# An antibody Fv against fructose-2,6-bisphosphatase

The surface covered by this antibody Fv centred on a short helix and neighbouring loops of an alphaproteobacterial fructose-2,6-bisphosphatase. It mixed small nonpolar patches with charged side chains.

Target sequence: MRLIYFSHPEVVIDPAVPVPDWSLTAPGRARLAPLVALGWPGDGVRIVASPERKAQETAAALGRPFVTDPETGEIDRSSTGYLPAAEHERQADLLFAHPQDSANGWERAVDAQARMVAALARHGAGGDLLFVGHGAVGTLLWCHVSGRPIARAEDQPRGGCVWMAEGDQGGWRPLHPWRPVEALD

Starting design: VH: QVQLVQSGAEVKKPGSSVKVSCKASGYTFTKDAISWVRQAPGQGLEYLGYIFPKLDVSNYNEKFKGRVTITADKSTSTAYMELSSLRSEDTAVYYCAREDPEDPDTGGIDVWGQGTMVTVSS VL: DVVMTQSPLSLPVTLGQPASISCRSSQSVVYDDGSTYLNWFQQRPGQSPRRLIYKVSNRDSGVPDRFSGSGSGTDFTLKISRVEAEDVGVYYCMQDLRSPPTFGQGTKLEIK

Here is the predicted structure of the unmutated complex.
Amino acid sequence: MRLIYFSHPEVVIDPAVPVPDWSLTAPGRARLAPLVALGWPGDGVRIVASPERKAQETAAALGRPFVTDPETGEIDRSSTGYLPAAEHERQADLLFAHPQDSANGWERAVDAQARMVAALARHGAGGDLLFVGHGAVGTLLWCHVSGRPIARAEDQPRGGCVWMAEGDQGGWRPLHPWRPVEALD
Amino acid sequence: QVQLVQSGAEVKKPGSSVKVSCKASGYTFTKDAISWVRQAPGQGLEYLGYIFPKLDVSNYNEKFKGRVTITADKSTSTAYMELSSLRSEDTAVYYCAREDPEDPDTGGIDVWGQGTMVTVSS
Amino acid sequence: DVVMTQSPLSLPVTLGQPASISCRSSQSVVYDDGSTYLNWFQQRPGQSPRRLIYKVSNRDSGVPDRFSGSGSGTDFTLKISRVEAEDVGVYYCMQDLRSPPTFGQGTKLEIK
């Protein structure tokens, strides 16, 4: 079976709004139009979306049925909430560099990976699967399916990227790492 | 208007330390970070680190960790950069710069001090 | 570290003619909101750097409109539509998204 992970595109950052409630930008939403025109990810692919608004909006824009799994959200960063861009990037570096540790109260990378692996186990028996989610947890799942150590080098170059693997619960074979949706063939 | 005024030029011997001051005015000092950047003669710009005075948090480029200390005195709106164990390669102009992390449109390093020449010679 | 590579490193230009400076980043500097944290600075002889452009294409206050920035992904350009004598100096691109912030090598603009 194919396993596909799609991270949401760009979001409106609003310090007055809780992070899980941020919406896609208009340019970010526009990046989905070619996928919709092609009927991506194709008939028969089951879609599981993160409960966060940006992921829900991304999944809804594809125009296909999907279900929500509450355990597939991004890294819990409620301990800091909004951070300026440079500070957020420093926290993300710490998250990936020290996966067994919590920096400034953020969810540990190993805990987030474990819940994503459990989500894959819950959904992975029914044929081709698309997760619609986020950069950090998507990278953590990628590290698991590809057999790579957790590292920031595996992170997406930007929002709106896809990685793919094939296999089943007995073993996954990576097909390609993160690629922007514009680079999909 | 935002202004960063640095202390005067210094001549130092190898193995000693230097402490450069940067006095800020024209904005709320605790609101923004102060970054430090240096420029060796005829060379490009190199980032040293910053301090965020509101939280009293400093962070350093790993290249300089262990030799550089960046501090702030909120009562005088002054940031300091201290570089220890000086070498001839540390001869440079040292700049402080304001970094506004909260403005999503204009944030980043925007205002620079006049620079402080530090010469390290035996 | 994100490596910023400028081209050319030396740029002799005739007064009144256009100039163009390229900058390439080794990694993406695009943040979660789609903003690209790529800046341009000018350093006139004997002076501190001055910010010209922030977030790829936004001119800072007091910067003449003959300066413009463009680019996407990892490729960026600073253009001067008509070079004036006061434009002599070194131009730096800089990213300030990933730690540490990093600068290009500089492009020295000279009047020939």

Every structure and effect described here was computed rather than measured. Numbering runs sequentially along each chain, not by an antibody convention.

Initially, the first light-chain binding loop lay against target Val11, Ile13, Ala85 and His88, while the third reached target Ala85, Glu89 and Arg90. The heavy chain touched target Pro84 and Arg90.

## Light-chain Asp33→Ile

Light-chain Asp33 rested against target Ile13. The change to isoleucine decreased predicted affinity, so the starting design was retained. The variant could not be placed reliably, leaving its contacts unknown. A hydrophobic neighbour was apparently not enough to favor a hydrophobic replacement.

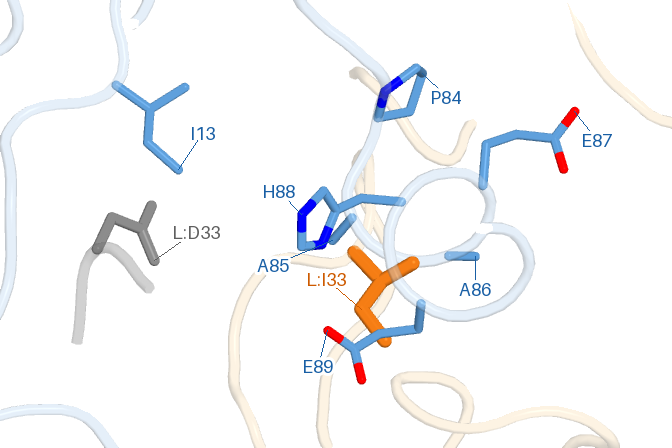
Light-chain Asp33→Ile overlaid on the earlier pose, with the old side chain gray, the new orange, and target residues, including Ile13 and His88, blue. Each close-up shows one of several predicted models, with close polar atoms joined by dashes; only those that persist from model to model count as bonds in the text.

## Heavy-chain Phe52→Asn

Heavy-chain Phe52, in that chain's second binding loop, had no consistent target contact. Relative to the start, asparagine greatly strengthened the modelled association and was carried forward. It only grazed target Glu87, but a polar group may suit that acidic neighbour better than a bare phenyl ring.

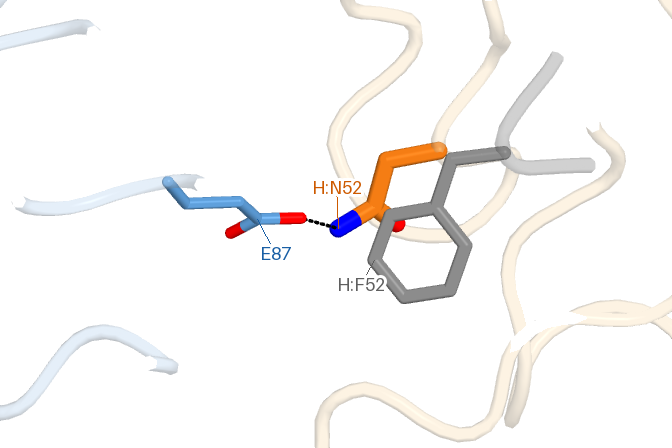
Heavy-chain Phe52→Asn beside target Glu87.

## Light-chain Asp32→Glu + Asp33→Pro + Leu97→Val

In the light chain, Asp32 shared a backbone hydrogen bond with target Val11, Asp33 touched target Ile13, and Leu97 lay against target Ala85 and Glu89. This variant was predicted to bind much more loosely and was dropped. No dependable pose emerged. Proline might have distorted the loop, but the three effects could not be separated.

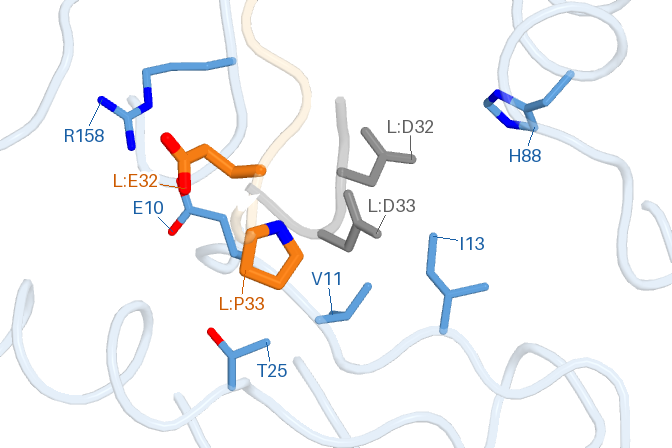
Light-chain Asp32→Glu + Asp33→Pro overlaid on the earlier pose near target Val11 and Ile13.

## Light-chain Tyr31→Met

Light-chain Tyr31 spanned target Ile13, Ala85 and His88. With methionine, the modelled complex seemed far more loosely bound, so tyrosine stayed. The new contacts were uncertain, but a flexible side chain probably could not bridge the target's loop and helix as the broad, rigid ring had.

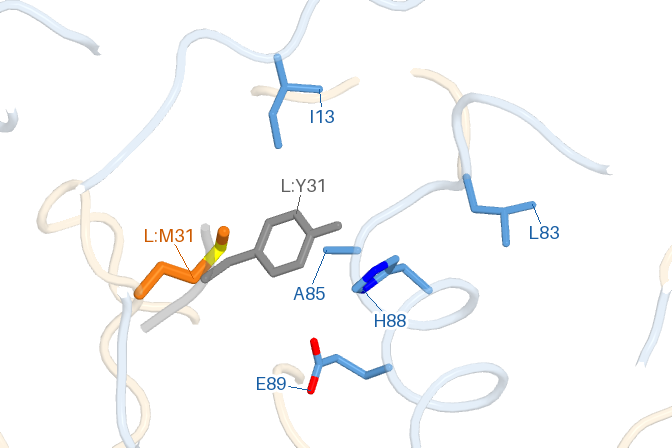
Light-chain Tyr31→Met overlaid on the earlier pose near target Ile13, Ala85 and His88.

## Heavy-chain Pro101→Asn

Heavy-chain Pro101, in the third binding loop, sat against target Pro84. Compared with the best design so far, asparagine was predicted to enhance affinity greatly, and it was kept.

The contact with target Pro84 survived, while heavy-chain Pro104 now met target Pro15 and light-chain Tyr31 gained a hydrogen bond to target His88. Removing proline's backbone constraint may have let the surrounding interface settle more closely.

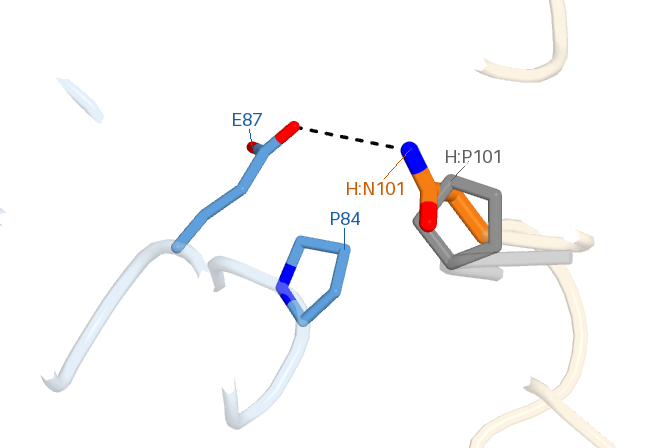
Heavy-chain Pro101→Asn beside target Pro84 and Glu87.

## Heavy-chain Asp105→Glu

Heavy-chain Asp105, further along that loop, made no lasting target contact. With glutamate, the binder was expected to bind about equally well, and aspartate remained. The longer side chain also found no partner, which probably explained the indifference.

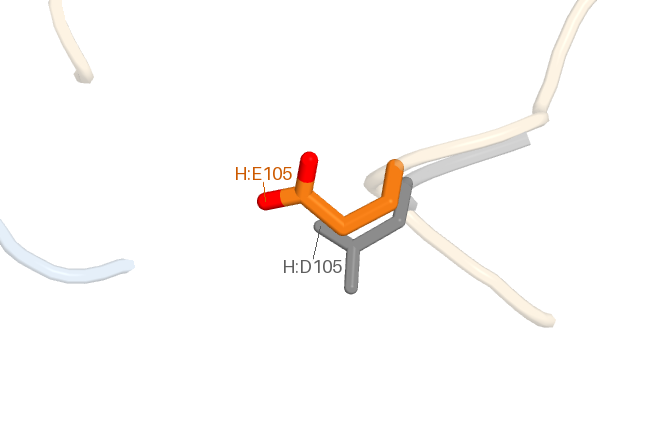
Heavy-chain Asp105→Glu, with no target residue near enough to draw.

## Heavy-chain Val57→Phe + heavy-chain Ser58→Thr + light-chain Pro101→Phe

None of the three original residues consistently touched the target. Together, their replacements increased predicted affinity, and all were carried forward.

Heavy-chain Phe57 reached target Asn104 and light-chain Phe101 covered target Ala86, whereas heavy-chain Thr58 remained unengaged. The larger rings plausibly filled unused space, although no single replacement could be credited.

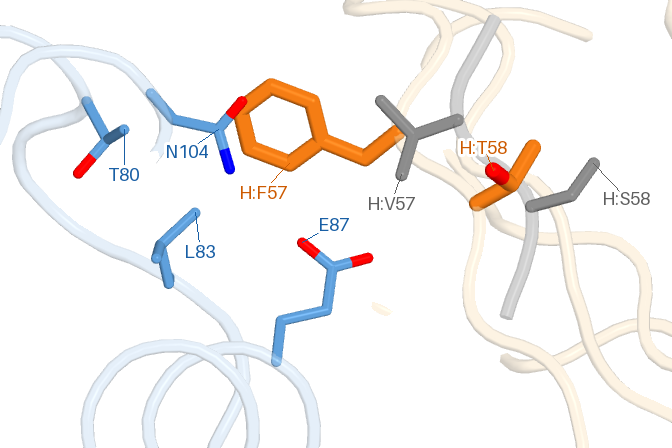
Heavy-chain Val57→Phe + Ser58→Thr near target Leu83, Glu87 and Asn104.

## Heavy-chain Tyr50→Asp + heavy-chain Asn52→Tyr + light-chain Arg98→Lys

Heavy-chain Tyr50 touched target Glu87 and hydrogen-bonded to target Arg90, and heavy-chain Asn52 by now hydrogen-bonded to that same glutamate. Light-chain Arg98 formed a salt bridge with target Glu89, close to the target's positive Arg152. The replacements left the predicted association essentially unaltered and were not adopted.

Heavy-chain Asp50 gained a salt bridge to target Arg90 but sat near the target's like-charged Glu87. Heavy-chain Tyr52 touched target Pro84 and Glu87 without the hydrogen bond, and light-chain Lys98 kept the salt bridge while avoiding target Arg152. Gains and losses may have cancelled.

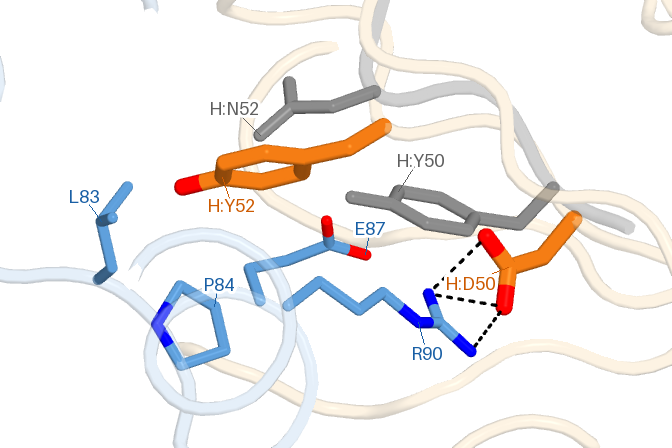
Heavy-chain Tyr50→Asp + Asn52→Tyr beside target Pro84, Glu87 and Arg90.

## Light-chain Asp33→Phe

Light-chain Asp33 still leaned on target Ile13. The phenylalanine variant was predicted to bind far more loosely and was discarded. Its placement was unreliable, so extra bulk and lost charge remained only possible explanations.

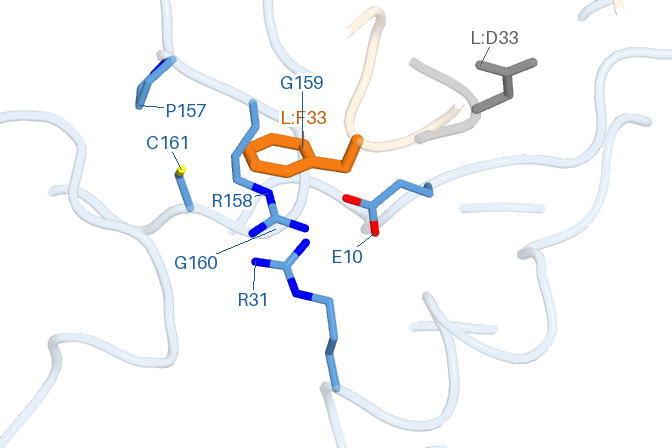
Light-chain Asp33→Phe overlaid on the earlier pose near target Glu10, Arg31 and Arg158.

## Light-chain Gly34→Asn

Light-chain Gly34 just brushed target Glu10. With asparagine, the computed complex seemed more loosely bound, so glycine stayed. Asparagine actually made fuller contact with that glutamate, but perhaps at the cost of a loop shape that glycine adopts more easily.

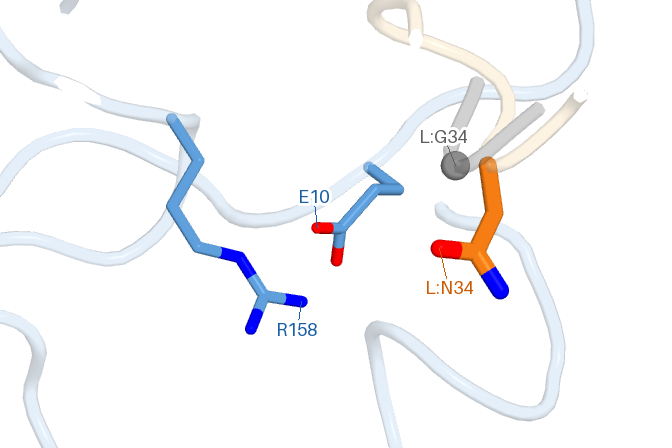
Light-chain Gly34→Asn near target Glu10 and Arg158.

## Light-chain Asp32→Glu + Leu97→Tyr + Phe101→Trp

Light-chain Asp32 bonded to the backbone of target Val11 and lay near target Glu89. Light-chain Leu97 covered target Ala85 and Glu89, and light-chain Phe101 covered target Ala86. Compared with the best design so far, the combination was predicted to reduce affinity sharply and was set aside.

In the light chain, Glu32 kept the backbone bond and added a salt bridge to target Arg77, Trp101 touched target Ala86 and Arg90, and Tyr97 lost target Ala85. The larger rings may have fitted the helix poorly, though this variant alone could not show that.

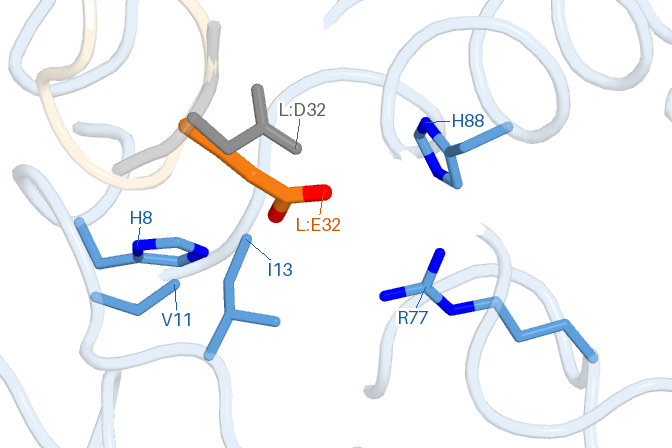
Light-chain Asp32→Glu near target Val11, Arg77 and His88.

## Light-chain Asp33→Val

This replacement put a small, branched side chain where light-chain Asp33 met target Ile13. The binder was expected to bind much worse, and aspartate was retained. No trustworthy pose resulted, but three unfavorable hydrophobic replacements of differing size suggested that polarity or charge mattered here.

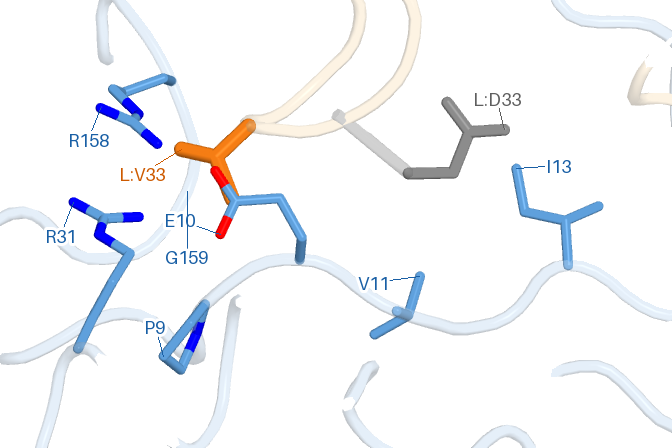
Light-chain Asp33→Val overlaid on the earlier pose near target Glu10, Ile13 and Arg158.

## Light-chain Asp32→Ser

Light-chain Asp32 held target Val11 through its backbone, with its charge near the similarly negative target Glu89. Serine greatly weakened the predicted association and was not kept.

The backbone bond persisted, the like-charge pairing disappeared, and heavy-chain Asn101 gained a backbone hydrogen bond with target Tyr82. These contacts did not explain the loss.

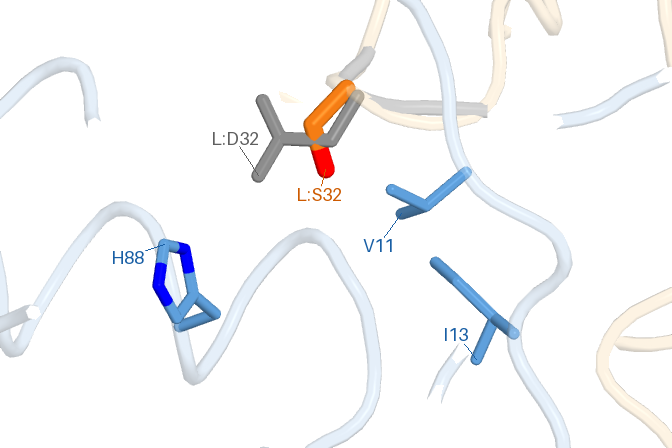
Light-chain Asp32→Ser beside target Val11, Ile13 and His88.

## Heavy-chain Tyr50→Gln + light-chain Asp32→Val + light-chain Asp33→Leu

Heavy-chain Tyr50 engaged target Glu87 and Arg90, while the two light-chain aspartates met target Val11 and Ile13. This variant was predicted to bind much more loosely and was dropped. It could not be positioned with confidence. Losing both aspartates was a plausible cause, but the glutamine's share remained unknown.

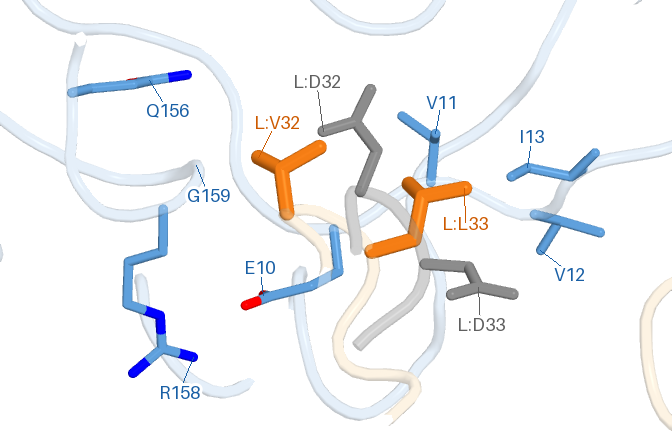
Light-chain Asp32→Val + Asp33→Leu overlaid on the earlier pose near target Val11 and Ile13.

## Light-chain Leu97→Tyr

Light-chain Leu97 nestled against target Ala85 and Glu89. With tyrosine as the only replacement, the modelled complex seemed far more loosely bound, so leucine stayed.

Tyrosine touched and hydrogen-bonded to target Glu89 but left target Ala85. Elsewhere, heavy-chain Phe57 lost target Asn104, and light-chain Tyr31 lost target Glu89. The bulky ring probably shifted the binder, costing more than the hydrogen bond returned.

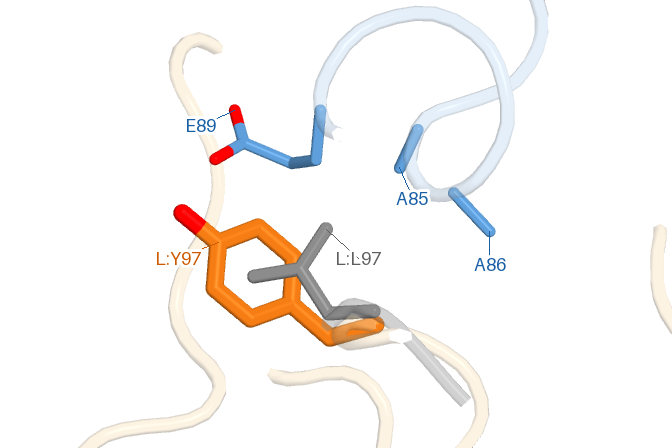
Light-chain Leu97→Tyr beside target Ala85, Ala86 and Glu89.

## Light-chain Asp32→Glu

Light-chain Asp32 still paired with the backbone of target Val11 and sat near target Glu89. Glutamate alone was predicted to roughly preserve affinity, leaving the best design so far unchanged.

Both interactions remained, without the salt bridge to target Arg77 seen earlier. Set beside the serine variant, this suggested that negative charge mattered more than side-chain length.

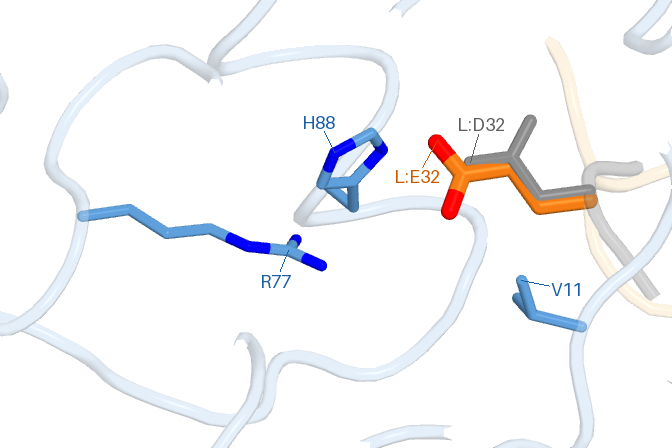
Light-chain Asp32→Glu beside target Val11, Arg77 and His88.

## The final design

The overall best design carried heavy-chain Phe52→Asn + Val57→Phe + Ser58→Thr + Pro101→Asn and light-chain Pro101→Phe. Its interface was modelled confidently, and it was predicted to bind far better than the start.

Final sequences: VH: QVQLVQSGAEVKKPGSSVKVSCKASGYTFTKDAISWVRQAPGQGLEYLGYINPKLDFTNYNEKFKGRVTITADKSTSTAYMELSSLRSEDTAVYYCAREDNEDPDTGGIDVWGQGTMVTVSS VL: DVVMTQSPLSLPVTLGQPASISCRSSQSVVYDDGSTYLNWFQQRPGQSPRRLIYKVSNRDSGVPDRFSGSGSGTDFTLKISRVEAEDVGVYYCMQDLRSPFTFGQGTKLEIK

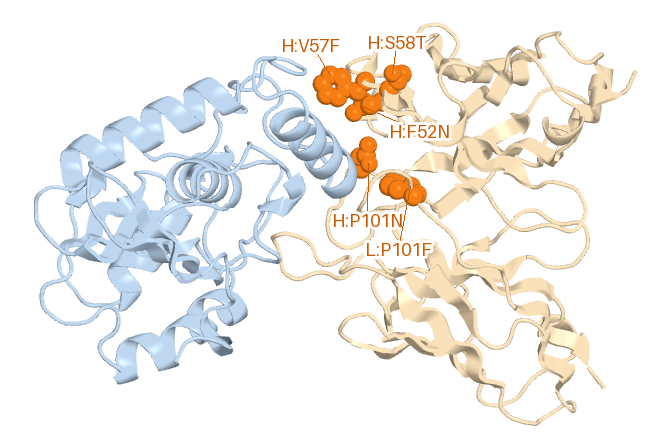
The final complex, with the target pale blue, the binder pale orange, and side chains differing from the start as orange spheres.

## What this target wants from a binder

In the light chain, the predictions favored aromatic Tyr31 bridging target Ile13 and the helix, followed by an acidic residue at 32, aspartate at 33 and glycine at 34. Light-chain Leu97 suited target Ala85, while a positive side chain at light-chain 98 paired with target Glu89.

In the heavy chain, they favored asparagine at 52, beside target Glu87, and at 101, against target Pro84, with heavy-chain Tyr50 supplying a hydrogen bond to target Arg90. Phenylalanines at heavy-chain 57 and light-chain 101 were favored as part of a combination.

The predictions argued against hydrophobic residues at light-chain 33, losing the ring at 31 or the charge at 32, and enlarging 34 to asparagine or 97 to tyrosine. An added contact did not by itself mean tighter predicted binding.